Side-chain substitutions in a minibinder against a lectin-like domain

The target is a lectin-like domain-containing protein from Eubacteriales, possibly a single domain of it.

Target sequence: MTRAFYVSYYDSNIGMNNIVYSKVEDPGRYDRIYQSDLRGWVGQLGYGNDTAWFSNVYKAEESQYLKAVGFYATAPGTSYEIYAVRQTGKESEITEVHEFDRKIFLTDGAFENAGYYTVSFDKKIKKELKLKKGERFAVIVKITTPDTVHPAAIEYDAGDGRTFVDLSDGEGYISADGKVWERVEKKQNCNLCLKAYTAAQ

Starting binder, 83 residues: GLYINPFFKLRKDKEESERIVQKRGERLKKRGYNFDNIKVRYYDEKGEFQEERMDLDELLKFVKSDKVKEVNGNPLFEFTAEQ

Structure prediction before any mutation:
Amino acid sequence: MTRAFYVSYYDSNIGMNNIVYSKVEDPGRYDRIYQSDLRGWVGQLGYGNDTAWFSNVYKAEESQYLKAVGFYATAPGTSYEIYAVRQTGKESEITEVHEFDRKIFLTDGAFENAGYYTVSFDKKIKKELKLKKGERFAVIVKITTPDTVHPAAIEYDAGDGRTFVDLSDGEGYISADGKVWERVEKKQNCNLCLKAYTAAQ
Amino acid sequence: GLYINPFFKLRKDKEESERIVQKRGERLKKRGYNFDNIKVRYYDEKGEFQEERMDLDELLKFVKSDKVKEVNGNPLFEFTAEQ
Repeated sequence: MTRAFYVSYYDSNIGMNNIVYSKVEDPGRYDRIYQSDLRGWVGQLGYGNDTAWFSNVYKAEESQYLKAVGFYATAPGTSYEIYAVRQTGKESEITEVHEFDRKIFLTDGAFENAGYYTVSFDKKIKKELKLKKGERFAVIVKITTPDTVHPAAIEYDAGDGRTFVDLSDGEGYISADGKVWERVEKKQNCNLCLKAYTAAQ
Repeated sequence: GLYINPFFKLRKDKEESERIVQKRGERLKKRGYNFDNIKVRYYDEKGEFQEERMDLDELLKFVKSDKVKEVNGNPLFEFTAEQ
């Protein structure tokens, strides 16, 4: 049996982050990027096995199409499923209202290498991906990464004076089973590294 | 419960490594993570995979040791705390 064990990609040296290891789409393809993290992947969170679900809720600033999400593969061989939920309503205890049960499957896939990736939705479901200005929406990733117990990348305040995290803007959720969700900013002092990309067309 | 890897890079200065692990351990304990039974996974000097359970004092001694193999300046280990 082969065990996979991968070193952290976090590095305190400026310019040695994980961007080089990702498939990055042309940034000119998108008009807006929604994100809660500032510096990206500086920790990992999970439920003691190789699979976790994580989500960020955002408020659409313009009427635009959701085109892609961005997130980290924390080790080689990561696979994923991506979903969205439109019109999630006002902030509440998401775990108690099952808002994420209305999720719409967008795509799945796998990555050979660790790193940051942008995954586009290949224009298959355009009508359902048109967000209205002011609408709250969620992007959801089910991630499976071999030989880890914490597959989700987080921005975590390490307390070493080199990482500085703004938790006031984030509305992130993590789940072991995709059904019961818990808020991460207040309970775990972290933001989920999960971005949403939108464009007018 | 949750499991966290708070990203730690073993430093050449072993006392600095010890200080950082201590500080991060204290912060995580305040959030309810158990530092009496930390899962430590690493590759030893012979390149063989090892998995051990340690308390914080044992982990601090471990990060000062020469047990962990490095590749490209990155130590081949991680520790995981459970909430």

The site centres on the target's strand from V42 to G46, which pairs with the binder's first strand. Beside it, the binder's helix lies over target Y156 and the loop that follows. All structures and outcomes described here are computed, and none rests on a binding measurement. Substitutions are always in the binder, and each round builds on the best design so far.

Round 1. The model suggests that N to L at position 5, with L to F at position 76, lowers affinity. In the starting binder, N5 pairs through its backbone with target Q44, and L76 rests against target F5. The variant has no reliable predicted placement, so its contacts cannot explain the loss. The starting design stays.

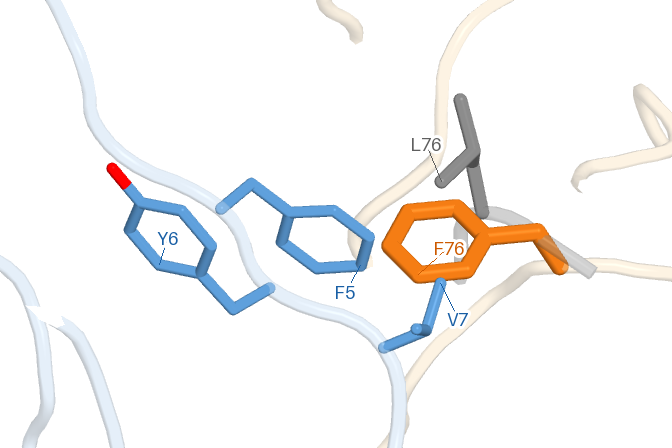
L to F at position 76, overlaid on the earlier pose near target F5, Y6 and V7, with the old side chain gray, the new one orange and target residues blue. In every panel, a dashed line is a polar contact in that particular model; a bond that most other predictions lack is treated as absent in the text.

Round 2. P to L at position 6, R to I at 24 and L to F at 76: predicted binding improves greatly. The binder shifts, and F76 now meets target G15 and M16. I24 gives up the arginine's salt bridge to target D160 but joins L6 against target Y156, plausibly forming a nonpolar cluster around that ring. Removing proline may also regularize the first strand. The credit cannot be divided, and all three are carried forward.

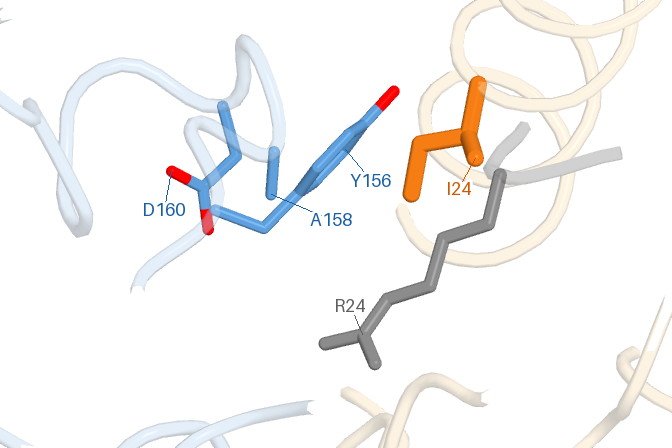
R to I at position 24, with target Y156, A158 and D160.

Round 3. With G to I at position 1 and R to M at 27, the complex is likely looser. Position 1 stays marginal to the interface. In the helix, R27 was hydrogen-bonded to the backbone of target D157, an interaction that methionine's side chain cannot supply. That loss may explain the result, and neither substitution is kept.

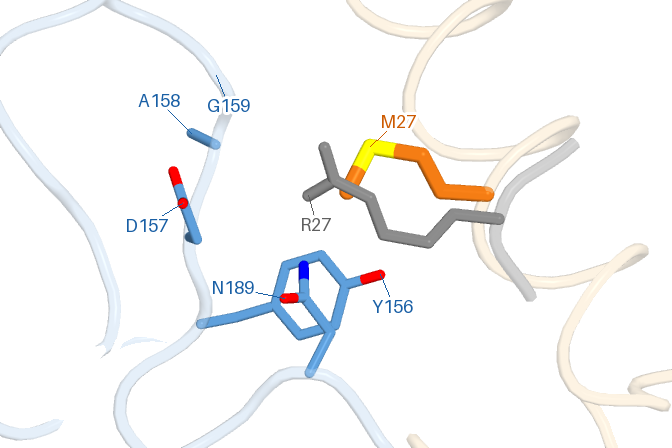
R to M at position 27, with target Y156 to G159 and N189.

Round 4. Predicted affinity falls after N to F at position 5, Y to H at 42 and N to W at 74. F5 preserves the backbone pairing with target Q44 and lies against Q44 and H150, but loses asparagine's additional hydrogen bond to Q44. Binder positions 42 and 74 make no lasting target contact, so any effect there is probably indirect. The variant is dropped.

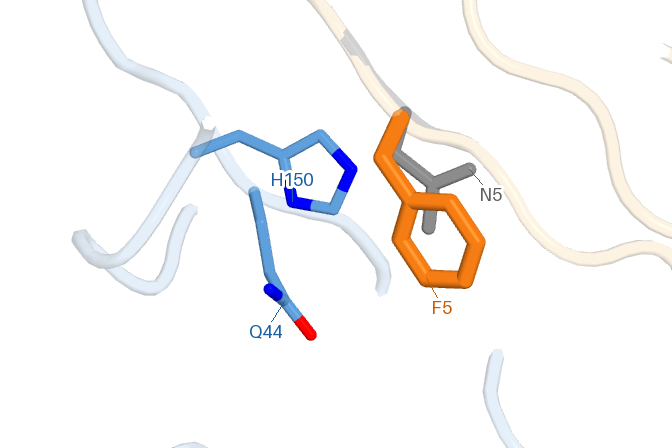
N to F at position 5, with target Q44 and H150.

Round 5. L to T at position 2 and E to V at 16: computed binding deteriorates sharply. Binder L2 had nestled against target Y47, I174 and Q188, while E16 formed a salt bridge with target R162. Threonine offers less nonpolar surface and valine has no charge, so either could be responsible. No dependable pose emerges, and both are discarded.

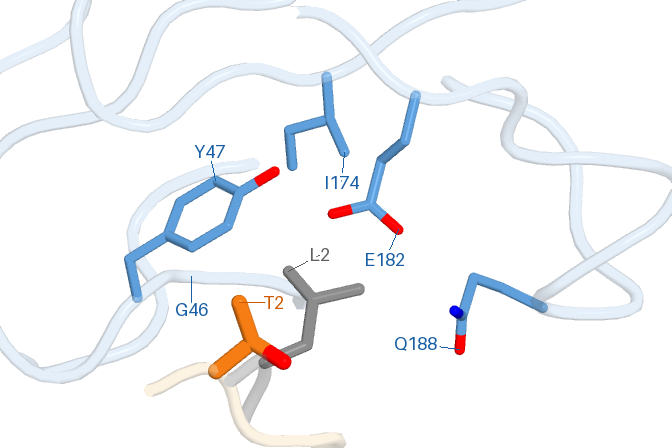
L to T at position 2, overlaid on the earlier pose near target Y47, I174 and Q188.

Round 6. A binder bearing Y to R at position 3, E to D at 16 and L to E at 28 is expected to bind more loosely. R3 retains the backbone bond to target G46 but loses the ring's contacts with target Y47 and H150. The shorter D16 scarcely reaches target R162. E28 gains a hydrogen bond to target Y156, apparently too little compensation. The round 2 design stands.

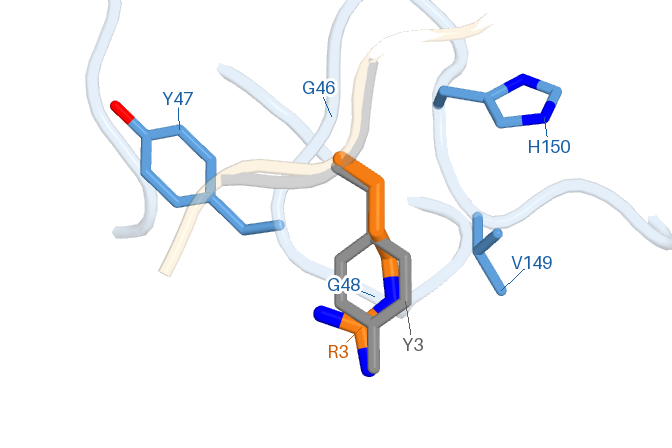
Y to R at position 3, with target G46 to G48, V149 and H150.

Round 7. The model suggests that N to L at position 5, with N to V at 74, raises affinity. L5 maintains the strand pairing and fits against target Q44 and H150, while binder T80 gains a hydrogen bond to H150. V74 has no persistent target contact, though an indirect contribution remains possible. Both are retained. The same leucine featured in the setback of round 1, so its value may depend on the surrounding sequence.

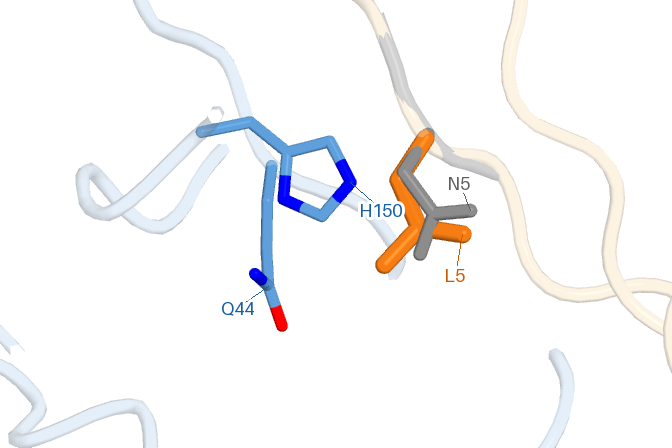
N to L at position 5, with target Q44 and H150.

Round 8. L to E at position 5 and R to Q at 27: modelled binding weakens. In a shifted pose, E5 still pairs with the backbone of target Q44 but no longer packs against that residue. Q27 hydrogen-bonds to target Y156 yet loses the arginine's hold on target D157 and N189, perhaps for lack of reach. Neither is adopted.

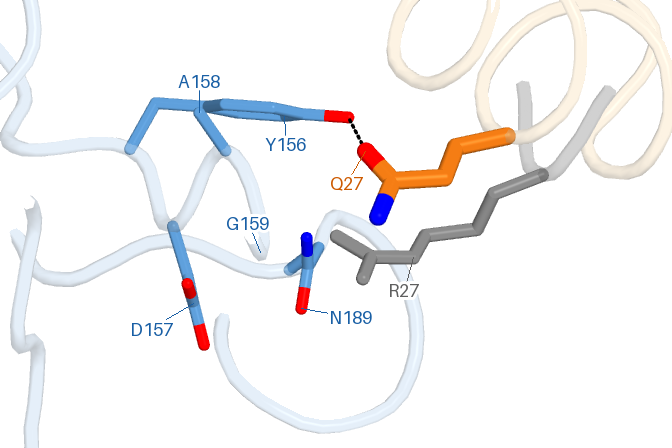
R to Q at position 27, with target Y156 to G159 and N189.

Round 9. The complex is likely looser with L to F at position 5, R to G at 11 and F to L at 77. F5 has the same partners as leucine, target Q44 and H150. G11 removes a like charge near target R162, but also the packing against it, and may loosen the binder's loop. L77 loses a faint contact with target I14. No single cause stands out, and the round 7 design remains.

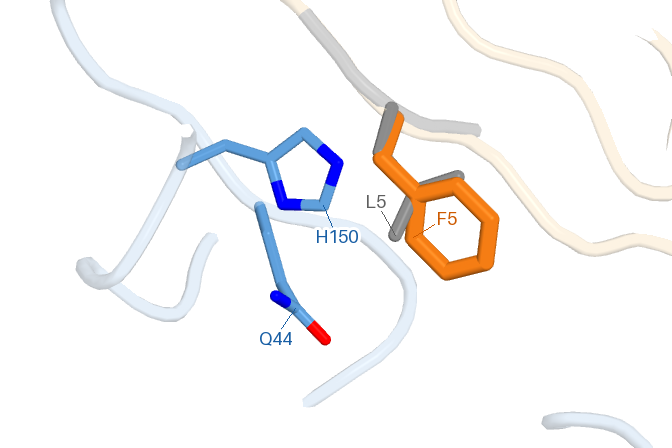
L to F at position 5, with target Q44 and H150.

Round 10. L to I at position 5, together with E to P at 78, leaves predicted affinity much lower. I5 keeps the leucine's contacts and adds target Y6, but the binder moves and its T80 loses the hydrogen bond to target H150. Position 78 only grazes the target. Proline, lacking a backbone NH, may distort the binder's fourth strand there, although the branched isoleucine could also contribute. Both are set aside.

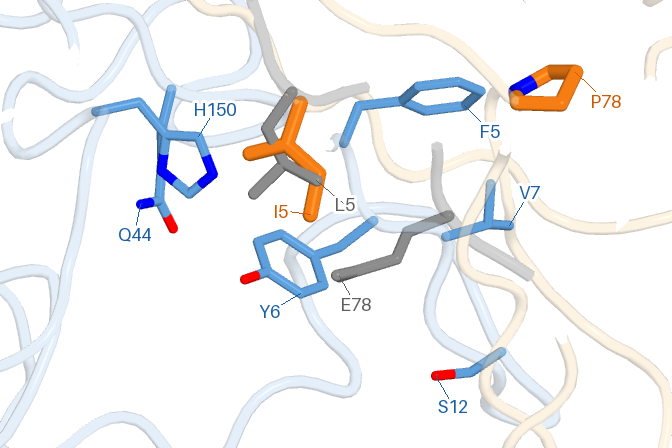
L to I at position 5 and E to P at 78, with target F5 to V7, S12, Q44 and H150.

Round 11. R to V at position 11 and I to E at 24: predicted binding falls steeply. V11 loses contact with target R162. E24 hydrogen-bonds to target Y156 but leaves A158, and binder R27 loses its bonds to target Y156 and D157. A carboxylate probably suits this position poorly, given the target's nearby acidic D157 and D160. The pair is not kept.

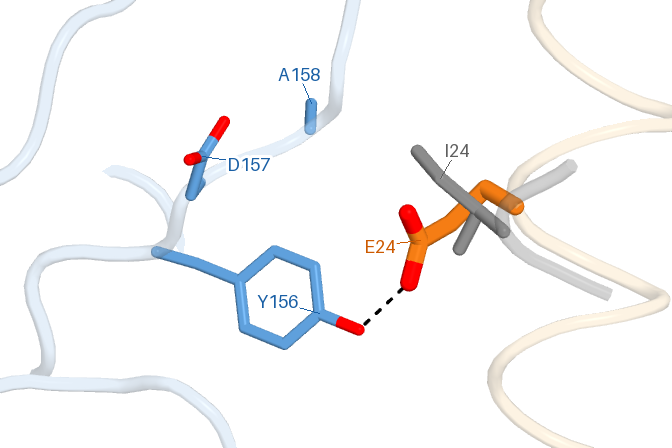
I to E at position 24, with target Y156, D157 and A158.

Round 12. With G to A at position 25 and R to S at 31, the complex is likely tighter. S31 keeps a hydrogen bond to the backbone of target K187 while shedding the arginine's other contacts. Binder R27 now forms a salt bridge with target D157 and lies along A158 and G159, perhaps helped by the removal of a bulky, like-charged neighbour. A25 has no steady partner on the target but may stabilize the helix. Both go forward.

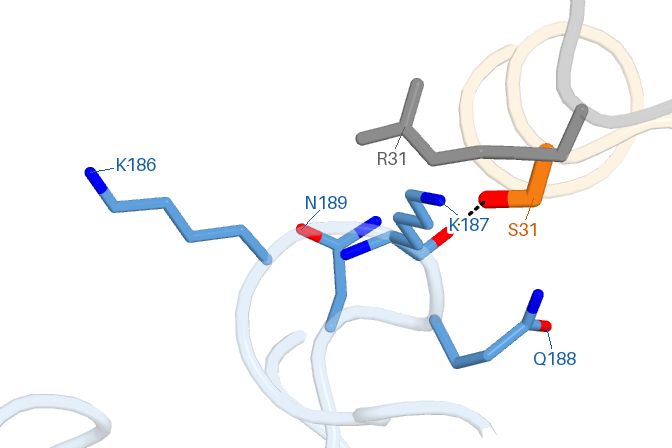
R to S at position 31, with target K186 to N189.

Round 13. According to the model, F to S at position 7, with R to H at 27, greatly reduces affinity. The F7 ring had covered target G15, W41, V42 and G43. S7 makes backbone bonds to target G15 and V42 but cannot fill that space. H27 loses the salt bridge to target D157, and the pose shifts. Both losses plausibly matter, and the round 12 design is retained.

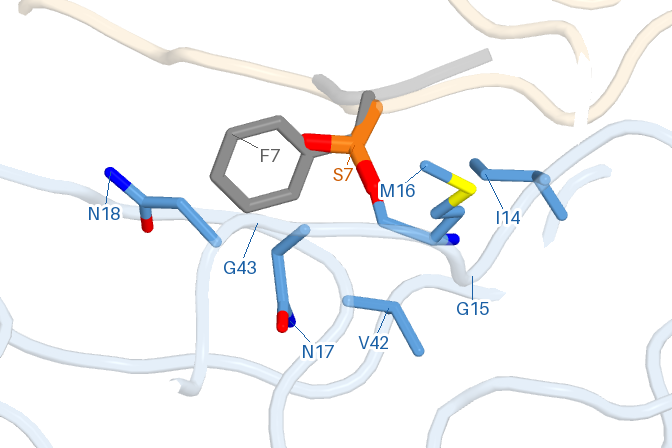
F to S at position 7, with target I14 to N18, V42 and G43.

Round 14. L to D at position 2, Y to E at 3 and I to T at 4: computed binding worsens markedly. These first-strand and adjoining residues had covered target L45, Y47, V149, I154 and Y156. Acidic and small polar replacements presumably match that largely nonpolar surface poorly, and the variant cannot be placed with confidence. It is discarded.

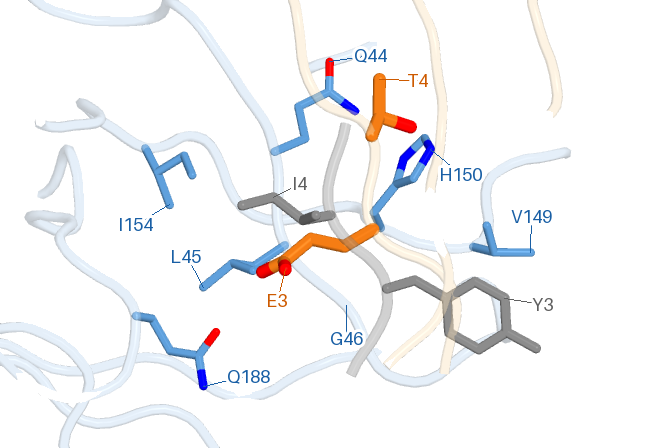
Y to E at position 3 and I to T at 4, overlaid on the earlier pose near target Q44 to G46, V149, H150 and I154.

Round 15. The complex is likely much looser with K to F at position 9, E to D at 16 and F to Y at 77. F9 meets target D11 instead of Y10, setting a nonpolar ring beside an acid. D16 again fails to form the salt bridge to target R162, probably because it is too short. Binder position 77 remains without a stable target contact. None is kept.

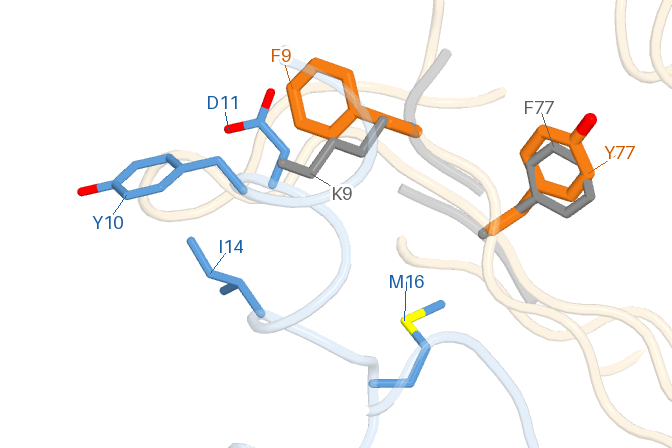
K to F at position 9 and F to Y at 77, with target Y10, D11, I14 and M16.

The best design overall is that of round 12, which has a confidently modelled interface and is predicted to bind far better than the starting binder.

Final sequence: GLYILLFFKLRKDKEESERIVQKIAERLKKSGYNFDNIKVRYYDEKGEFQEERMDLDELLKFVKSDKVKEVNGVPFFEFTAEQ

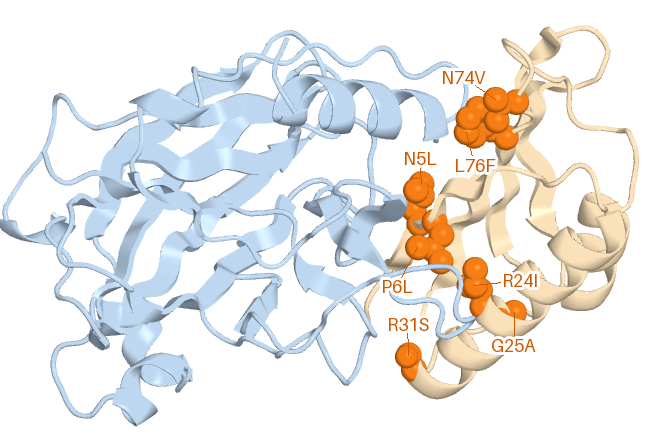
The final complex, with the target pale blue, the binder pale orange and side chains that differ from the start as orange spheres.

Because substitutions came in groups, preferences at single positions remain inferences. The predictions favor a binder strand that pairs with target V42, Q44 and G46 and presents nonpolar side chains: L2 and I4, aromatic Y3 and F7, and leucine at position 5 between target Q44 and H150. They also favor surrounding target Y156 with binder L6, I24 and L28, with F76 accompanying the largest gain.

At the edges, the predictions favor long charged side chains, binder E16 for target R162 and binder R27 for target D157, together with a small polar residue at binder position 31 and a helix-forming alanine at 25. They argue against shortening or neutralizing those charged residues, placing acids or small polar groups at the nonpolar positions, and introducing proline into the binder's fourth strand.